# Fitting a nanobody to a DUF1840 domain-containing protein

This site on a DUF1840 domain-containing protein poses a mixed chemical problem. Strands, helices and loops put hydrophobic side chains next to polar ones, so a binder has to cover the greasy surface without leaving buried polar groups short of partners. All the structures here, like every gain, loss and tie, are computed rather than measured.

Target: MLYRFKSRAAPDFVMLEVHARQLLDIVGKPAAPQGIITVEQIPAAIAALEAALARENTKPAAHNHDEHAVEGHDTDAEKQHVGLHQRAAPLLHMLKDSQAESKDVTWGT

Starting nanobody (VHH): QLQLVETGGGLVKPGGSLRLSCVVSGFSVSDYEMAWVRQAPGKELEWVSSISVREGTTYYEDSVKGRFTISTDNAKNTLYLQMSSLKPEDTAVYYCARFNEYYQILDYWGQGTQVTVSS

This is the structural model for those sequences.
Amino acid sequence: MLYRFKSRAAPDFVMLEVHARQLLDIVGKPAAPQGIITVEQIPAAIAALEAALARENTKPAAHNHDEHAVEGHDTDAEKQHVGLHQRAAPLLHMLKDSQAESKDVTWGT
Amino acid sequence: QLQLVETGGGLVKPGGSLRLSCVVSGFSVSDYEMAWVRQAPGKELEWVSSISVREGTTYYEDSVKGRFTISTDNAKNTLYLQMSSLKPEDTAVYYCARFNEYYQILDYWGQGTQVTVSS
């Protein structure tokens, strides 16, 4: 299933459902087949996405290492962070452009 | 300026064939994964087929496998979809689209071309 994101302030884009659900969960929206982020909600949506990106930068990849955790395997977190940063960027850019022009962001399938 | 223009749609009887064309300007079809996406009235967007010239790979949705063939003509910067054994279920607007691998989105597409399969 594909999700199309729209705003009068930016070109549409289409992403896979799995990525769209992840981003909508971060912004606090249900991943319904259709929805809206209103102009009034955009500042909070931007803040939520940026906070999620910041948390990915600070989280270790390894869940728990009792004995030899000192030697660190933090490189796995860097790959996941790059992936989330890349996947969030189109929506984050659309939200910022929409904030500047006072336009809603919508999506549908 | 980027532009994708689909042509070749029309009315065809079940079992018939059509070839869709997508003429691309502003970028090379050999540099990006290219896709055909379709939407029937009141239905969801559906991925149909994609091609990566760089990787030399093609992909098909199960319902069209063996009936549709995606290809490119790099000299003409054109994407094709050869459709055979057409069914009423294939009735849709067909869009040619560019996949942006870095962002994992379809970032550009054309206006679409209507395919109608009906008696």
């Amino acid at each position: 299933m594909l999700y199309r994101f729209k705003s009068r302030a930016a070109p549409d884009f289409v992403m896979l459902e799995v990525h769209a659900r992840q981003l909508l969960d971060i912004v606090g929206k249900p991943a319904a087949p259709q929805g809206i982020i209103t102009v009034e909600q955009i500042p909070a949506a931007i803040a939520a996405l940026e906070a999620a990106l910041a948390r990915e930068n600070t989280k270790p990849a390894a869940h728990n290492h009792d004995e030899h955790a000192v030697e660190g395997h933090d490189t796995d977190a860097e790959k996941q962070h790059v992936g989330l940063h890349q996947r969030a960027a189109p929506l984050l850019h659309m939200l910022k452009d929409s904030q500047a022009e006072s336009k809603d962001v919508t999506w549908g399938t | 300026q980027l532009q994708l223009v689909e042509t070749g749609g029309g009315l065809v009887k079940p079992g018939g064939s059509l070839r869709l064309s997508c003429v691309v300007s502003g970028f090379s079809v050999s540099d990006y994964e290219m896709a055909w996406v379709r939407q029937a009235p009141g239905k969801e967007l559906e991925w149909v087929s994609s091609i990566s010239v760089r990787e030399g790979t093609t992909y098909y949705e199960d319902s069209v496998k063996g009936r549709f063939t995606i290809s490119t003509d790099n000299a003409k910067n054109t994407l094709y979809l050869q459709m055979s054994s057409l069914k009423p279920e294939d009735t849709a607007v067909y869009y040619c689209a560019r996949f942006n691998e870095y962002y994992q989105i379809l970032d550009y597409w054309g206006q679409g071309t209507q395919v109608t399969v009906s008696s």

Numbering is sequential along each chain and follows no antibody scheme. Mutations are always in the binder, and each trial modifies the baseline, meaning the best design so far.

## CDR2 and the CDR3 residues facing the helices

Trial 1 is Glu55Arg/Tyr103Met/Gln104Phe. In CDR2, Glu55 has no steady partner. In CDR3, Tyr103 rests on target Ala89 and Pro90, and Gln104 grazes target Met15 and His19. Set against the baseline, the variant is predicted to be a much weaker binder. No reliable pose emerges, and the loss cannot be pinned on any one mutation.

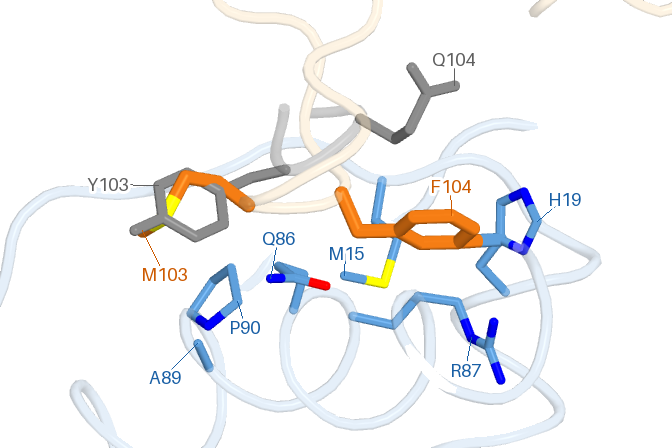
Gln104Phe and Tyr103Met, with old side chains gray, new ones orange, and target residues including Met15, His19, Ala89 and Pro90 blue. These views use one predicted model apiece and draw its polar contacts as dashes; some don't hold up in repeat predictions, and the text doesn't count them.

Trial 2, Ser52Asn, changes a CDR2 residue with no lasting target contact. The prediction places it above the baseline, so it is carried forward. Asn52 has no steady partner either, and the contacts do not explain the gain.

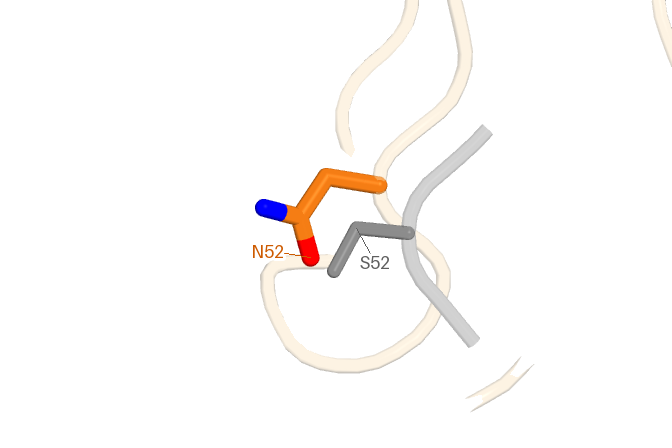
Ser52Asn, with no target residue near enough to draw.

Trial 3 is Tyr102Asn/Tyr103Ile/Gln104Ile. Both tyrosines touch target Gln86, with Tyr103 also covering Ala89 and Pro90, while Gln104 skims target Val14, Met15, Leu16 and His19. Against the baseline, the variant loses heavily on predicted affinity. It has no dependable pose. Removing two rings may cost packing, but neither change is isolated here.

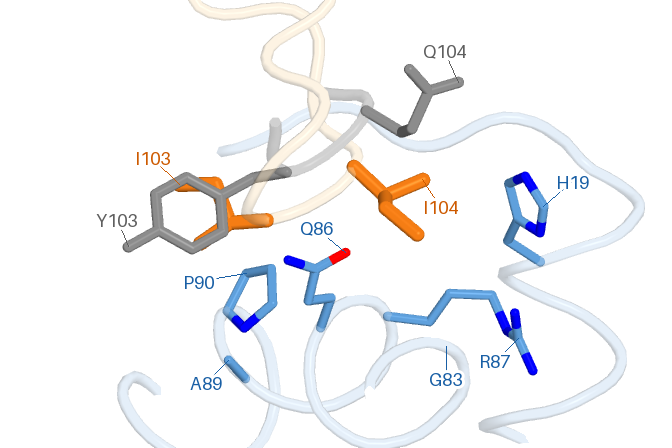
Gln104Ile and Tyr103Ile near target His19, Gln86, Arg87, Ala89 and Pro90.

Trial 4, Glu55Arg/Tyr102Asp/Gln104Leu, replaces the unengaged glutamate, a tyrosine lying on target Gln86, and the loosely placed glutamine. The computed result is tighter binding, and all three mutations join the baseline. Arg55 brushes target Lys79, the Asp102 backbone hydrogen-bonds to target Gln86, and Leu104 nestles against target His19, Val82 and Arg87. Leucine plausibly suits the nonpolar parts of those side chains better than glutamine does, although the gain belongs to the combination.

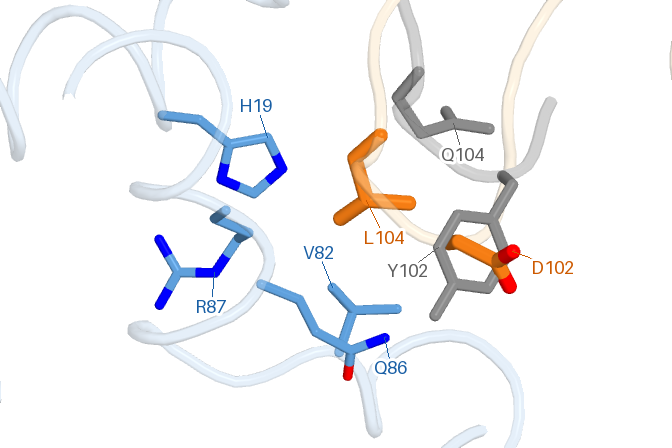
Gln104Leu and Tyr102Asp with target His19, Val82, Gln86 and Arg87.

## Where CDR3 meets the target strand

Trial 5, Ile105Met, alters the CDR3 side chain seated against target Phe13, Met15 and Pro90. The variant is modelled as a far weaker binder than the baseline. It yields no convincing pose. Methionine is also hydrophobic, so its longer, more flexible shape may be the problem.

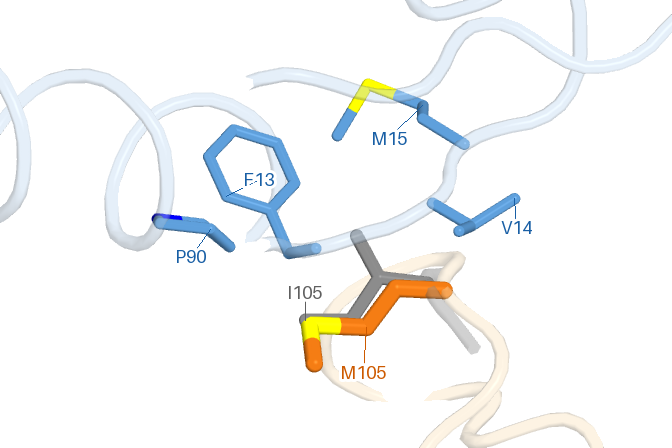
Ile105Met beside target Phe13, Val14, Met15 and Pro90.

Trial 6 is Leu106Tyr. Leu106 lies against target Val14, and their backbones share a hydrogen bond. The calculation puts the variant about level with the baseline, which keeps leucine. Tyr106 preserves both interactions, though framework Trp47 loses contact with target Leu2. A backbone bond needs no particular side chain, which may explain the tolerance.

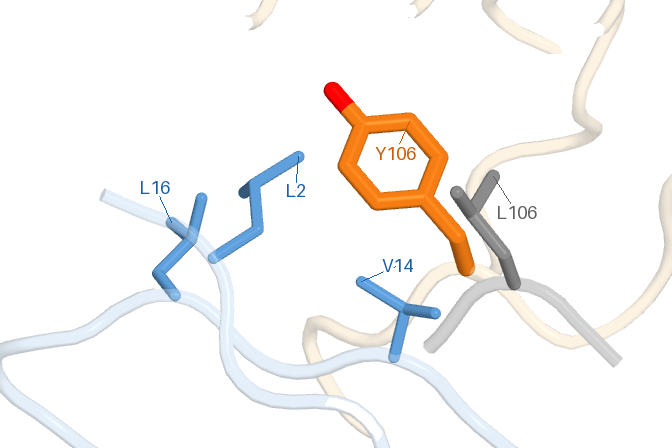
Leu106Tyr with target Leu2, Val14 and Leu16.

Trial 7, Ile105Leu, puts an isomer in place of the isoleucine touching target Phe13, Met15 and Pro90. Against the baseline, it loses by a wide margin on expected affinity. No trustworthy pose is found. Since leucine and methionine both lack isoleucine's branch at the beta carbon, this spot appears sensitive to shape.

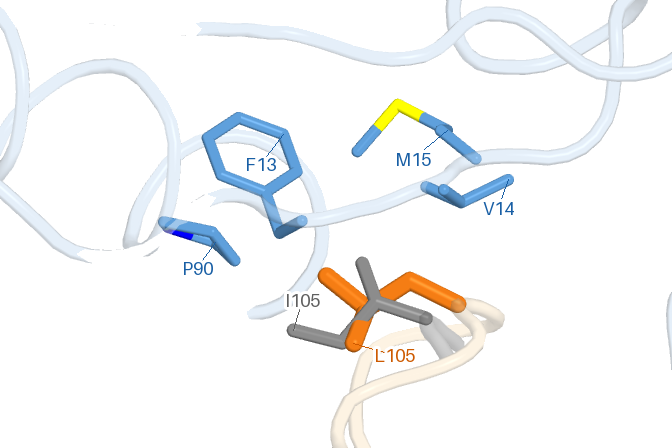
Ile105Leu beside target Phe13, Val14, Met15 and Pro90.

## Across the CDR2 and CDR3 surface

Trial 8, Leu104Gly, removes the side chain lying on target His19, Val82 and Arg87. Computed binding is much weaker than the baseline's. Gly104 forms a backbone hydrogen bond with target Leu16, and binder Phe99 and Asp102 settle against target Leu16 and Gln86, respectively. In the framework, Glu44 trades target Met1 and Thr109 for a salt bridge to Lys6, while Leu45 leaves target Leu2. The new contacts apparently cannot repay the lost packing, and glycine may also loosen the loop.

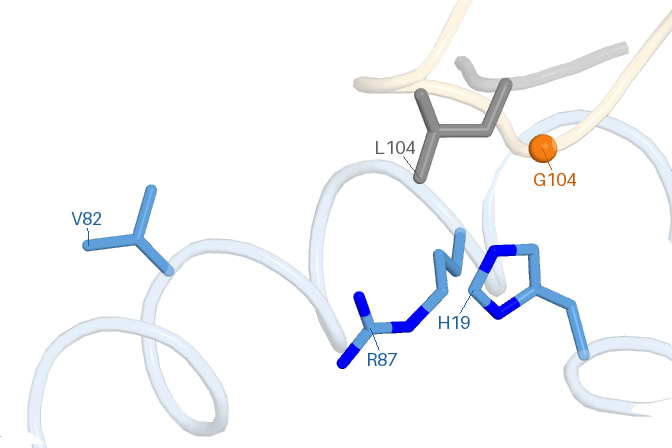
Leu104Gly with target His19, Val82 and Arg87.

Trial 9, Arg55Gln, neutralizes the CDR2 residue that only just reaches target Lys79. Set against the baseline, this is a much weaker predicted binder. Gln55 has no steady contact, framework Trp47 loses target Leu2, and framework Trp109 loses target Arg4 and Asp12. Arginine's attraction to nearby target Asp76 and Glu78 could matter, since its slight direct contact hardly explains the drop.

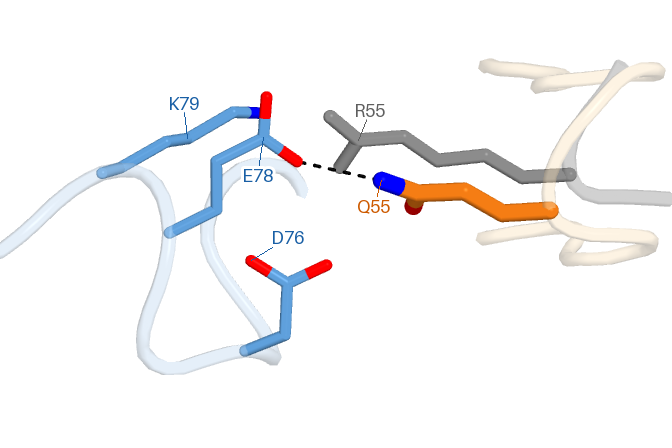
Arg55Gln near target Asp76, Glu78 and Lys79.

Trial 10, Ile105Trp, brings a large ring to where isoleucine meets target Phe13, Met15 and Pro90. Modelling places it far below the baseline. There is no reliable pose to inspect, but excess bulk would fit the idea of a shape-selective site.

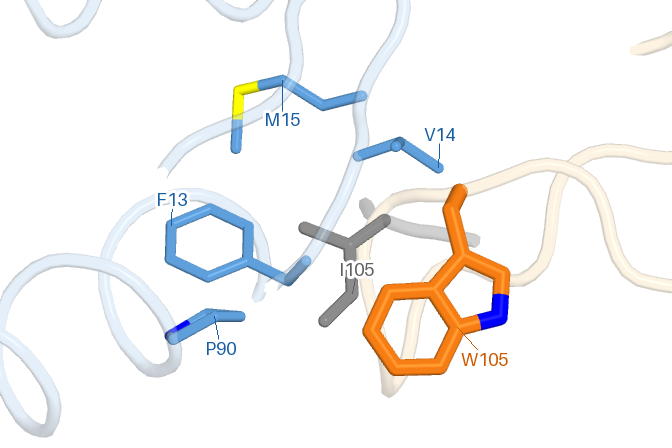
Ile105Trp beside target Phe13, Val14, Met15 and Pro90.

Trial 11, Tyr103Leu, replaces the ring covering target Gln86, Ala89 and Pro90. The variant loses badly to the baseline on predicted affinity. Its placement on the target is uncertain. Aromatic faces often stack well on proline, and leucine probably cannot reproduce that fit.

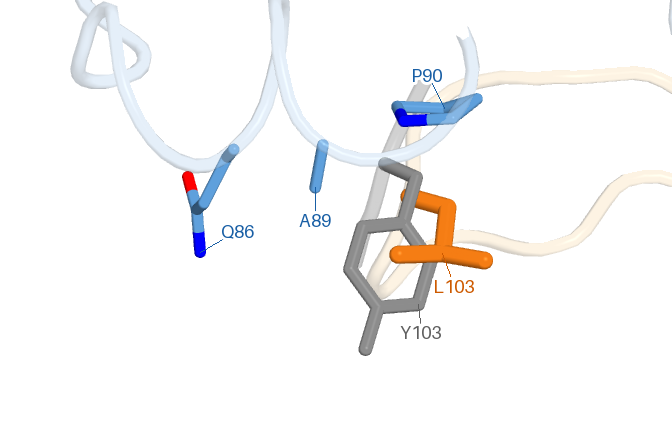
Tyr103Leu with target Gln86, Ala89 and Pro90.

Trial 12 is Asn100Asp/Asp102Tyr/Leu104Gly, all in CDR3. Asn100 has no regular partner, Asp102 bonds through its backbone to target Gln86, and Leu104 contacts target His19, Val82 and Arg87. The calculation gives far weaker binding than the baseline. No clear pose results. Leu104Gly was costly alone and may account for much of this.

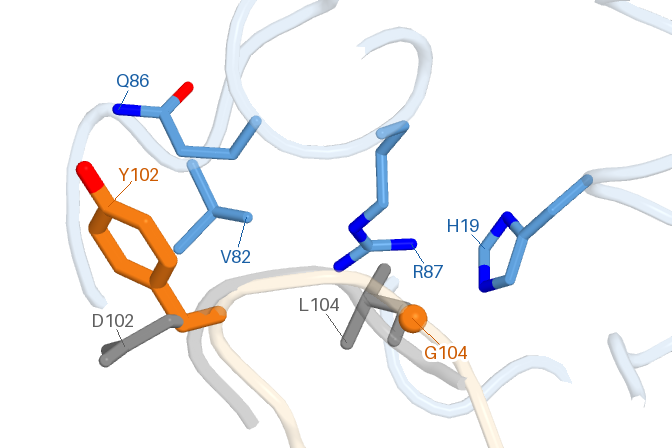
Leu104Gly and Asp102Tyr with target His19, Val82, Gln86 and Arg87.

Trial 13, Ser28Thr/Asp102Tyr/Leu104Gly, repeats two of those mutations and changes a CDR1 serine that has no steady target contact. The variant is expected to be a much weaker binder than the baseline. Thr28 stays unengaged, Tyr102 leans on target Gln86, and Gly104 merely skirts target Val14, Met15, Leu16 and His19. Binder Phe99 gains target Leu16, but framework Glu44 loses target Met1, and Leu45 loses both target Leu2 and its backbone bond to Thr109. The missing leucine is again the likely cause.

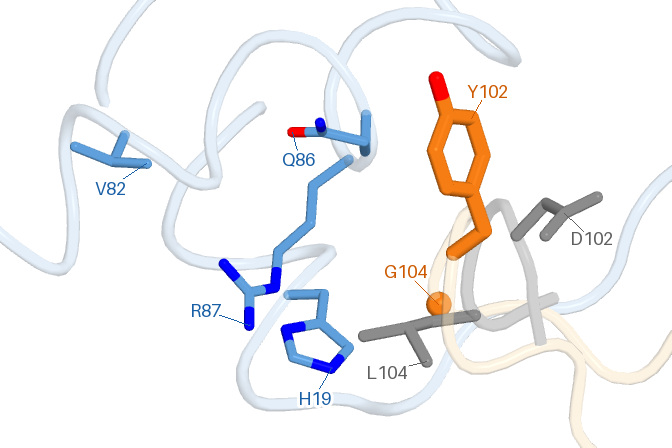
Leu104Gly and Asp102Tyr near target His19, Val82, Gln86 and Arg87.

## The backbone pairing and its CDR3 neighbours

Trial 14, Leu106Ile, changes the residue that touches and pairs backbones with target Val14. The prediction places it far above the baseline, and it is carried forward. Ile106 makes the same contacts, so these do not explain the gain. Beta branching, which leucine and tyrosine lack, may favor the extended backbone needed for pairing.

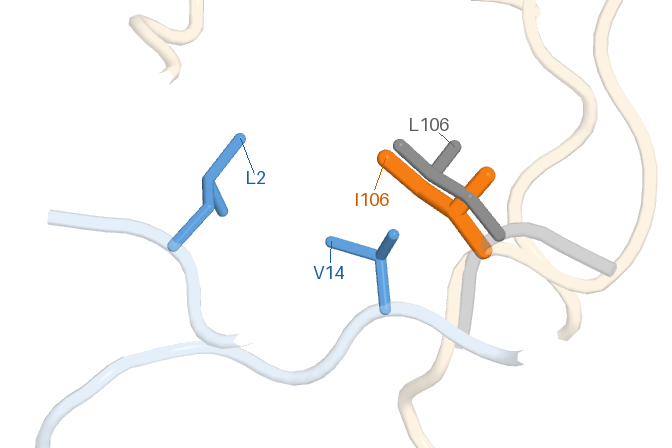
Leu106Ile with target Leu2 and Val14.

Trial 15 is Tyr103Leu/Leu104Gly/Ile106Leu. It replaces the ring on target Gln86, Ala89 and Pro90, the leucine on target His19, Val82 and Arg87, and the isoleucine on target Val14. Against the baseline, the variant loses heavily on modelled affinity.

The pose shifts. Leu103 keeps target Gln86 and Pro90 but misses Ala89, Gly104 bonds to the backbone of target Leu16, and Leu106 keeps its backbone bond while leaning on target Leu2. Other CDR3 residues gain contacts, but the framework loses the same ones as in trial 13. Each new residue was the poorer choice in a single-mutation comparison, so all three may contribute.

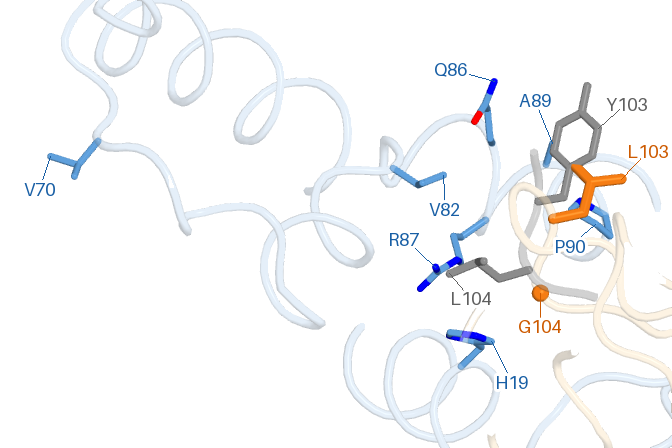
Leu104Gly and Tyr103Leu amid target His19, Val82, Gln86, Arg87, Ala89 and Pro90.

## Tyrosines on the target's helix and loop

Trial 16, Tyr103His, offers a smaller ring where tyrosine covers target Gln86, Ala89 and Pro90. Computed binding is essentially unaltered, and the baseline keeps tyrosine. His103 stays on target Pro90 and hydrogen-bonds to the backbone of Gln86. Together with the leucine result, this suggests that a flat ring matters more here than hydrophobicity alone.

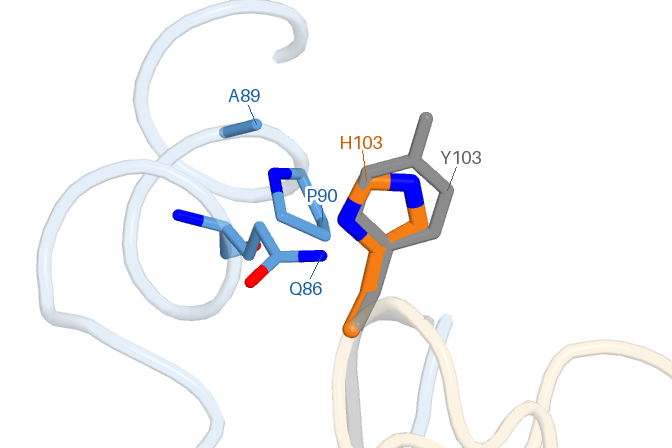
Tyr103His with target Gln86, Ala89 and Pro90.

Trial 17, Tyr59Phe, removes the hydroxyl from a CDR2 residue resting on target Gly72 and His73. The variant is predicted to be roughly equivalent to the baseline and is not kept. Phe59 has no steady contact, while framework Leu45 picks up target Val14. The loop contact may be worth little, or the new one may offset its loss.

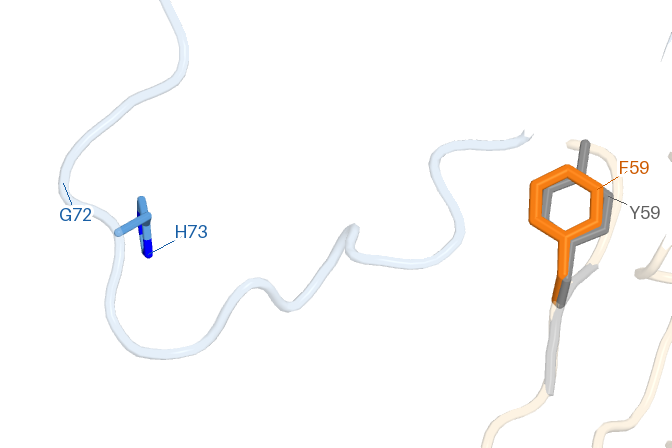
Tyr59Phe near target Gly72 and His73.

## The interface as a whole

The best design carries Ser52Asn/Glu55Arg/Tyr102Asp/Gln104Leu/Leu106Ile. It has a confidently modelled interface and is predicted to bind far better than the starting nanobody.

Its sequence: QLQLVETGGGLVKPGGSLRLSCVVSGFSVSDYEMAWVRQAPGKELEWVSSINVRRGTTYYEDSVKGRFTISTDNAKNTLYLQMSSLKPEDTAVYYCARFNEDYLIIDYWGQGTQVTVSS

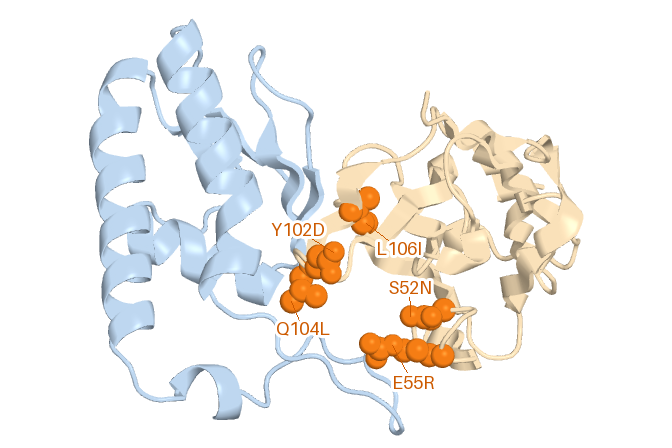
The whole final complex, with the target pale blue, the binder pale orange, and side chains that differ from the start as orange spheres.

The predictions favor an interface carried by binder positions 103 to 106. Position 103 needs a ring, tyrosine or histidine, on target Pro90. Position 104 does best with leucine against target His19, Val82 and Arg87. Isoleucine is preferred both at 105, against target Phe13, Met15 and Pro90, and at 106, paired with target Val14.

Around that core, framework Val37, Leu45 and Trp47 gather on target Leu2, and framework Trp109 covers target Arg4 and Asp12 through Val14, though none was mutated. In CDR2, the predictions prefer Asn52 to serine and Arg55 to glutamine despite little direct contact. They argue against an aliphatic side chain at 103, glycine at 104, and methionine, tryptophan or even leucine at 105.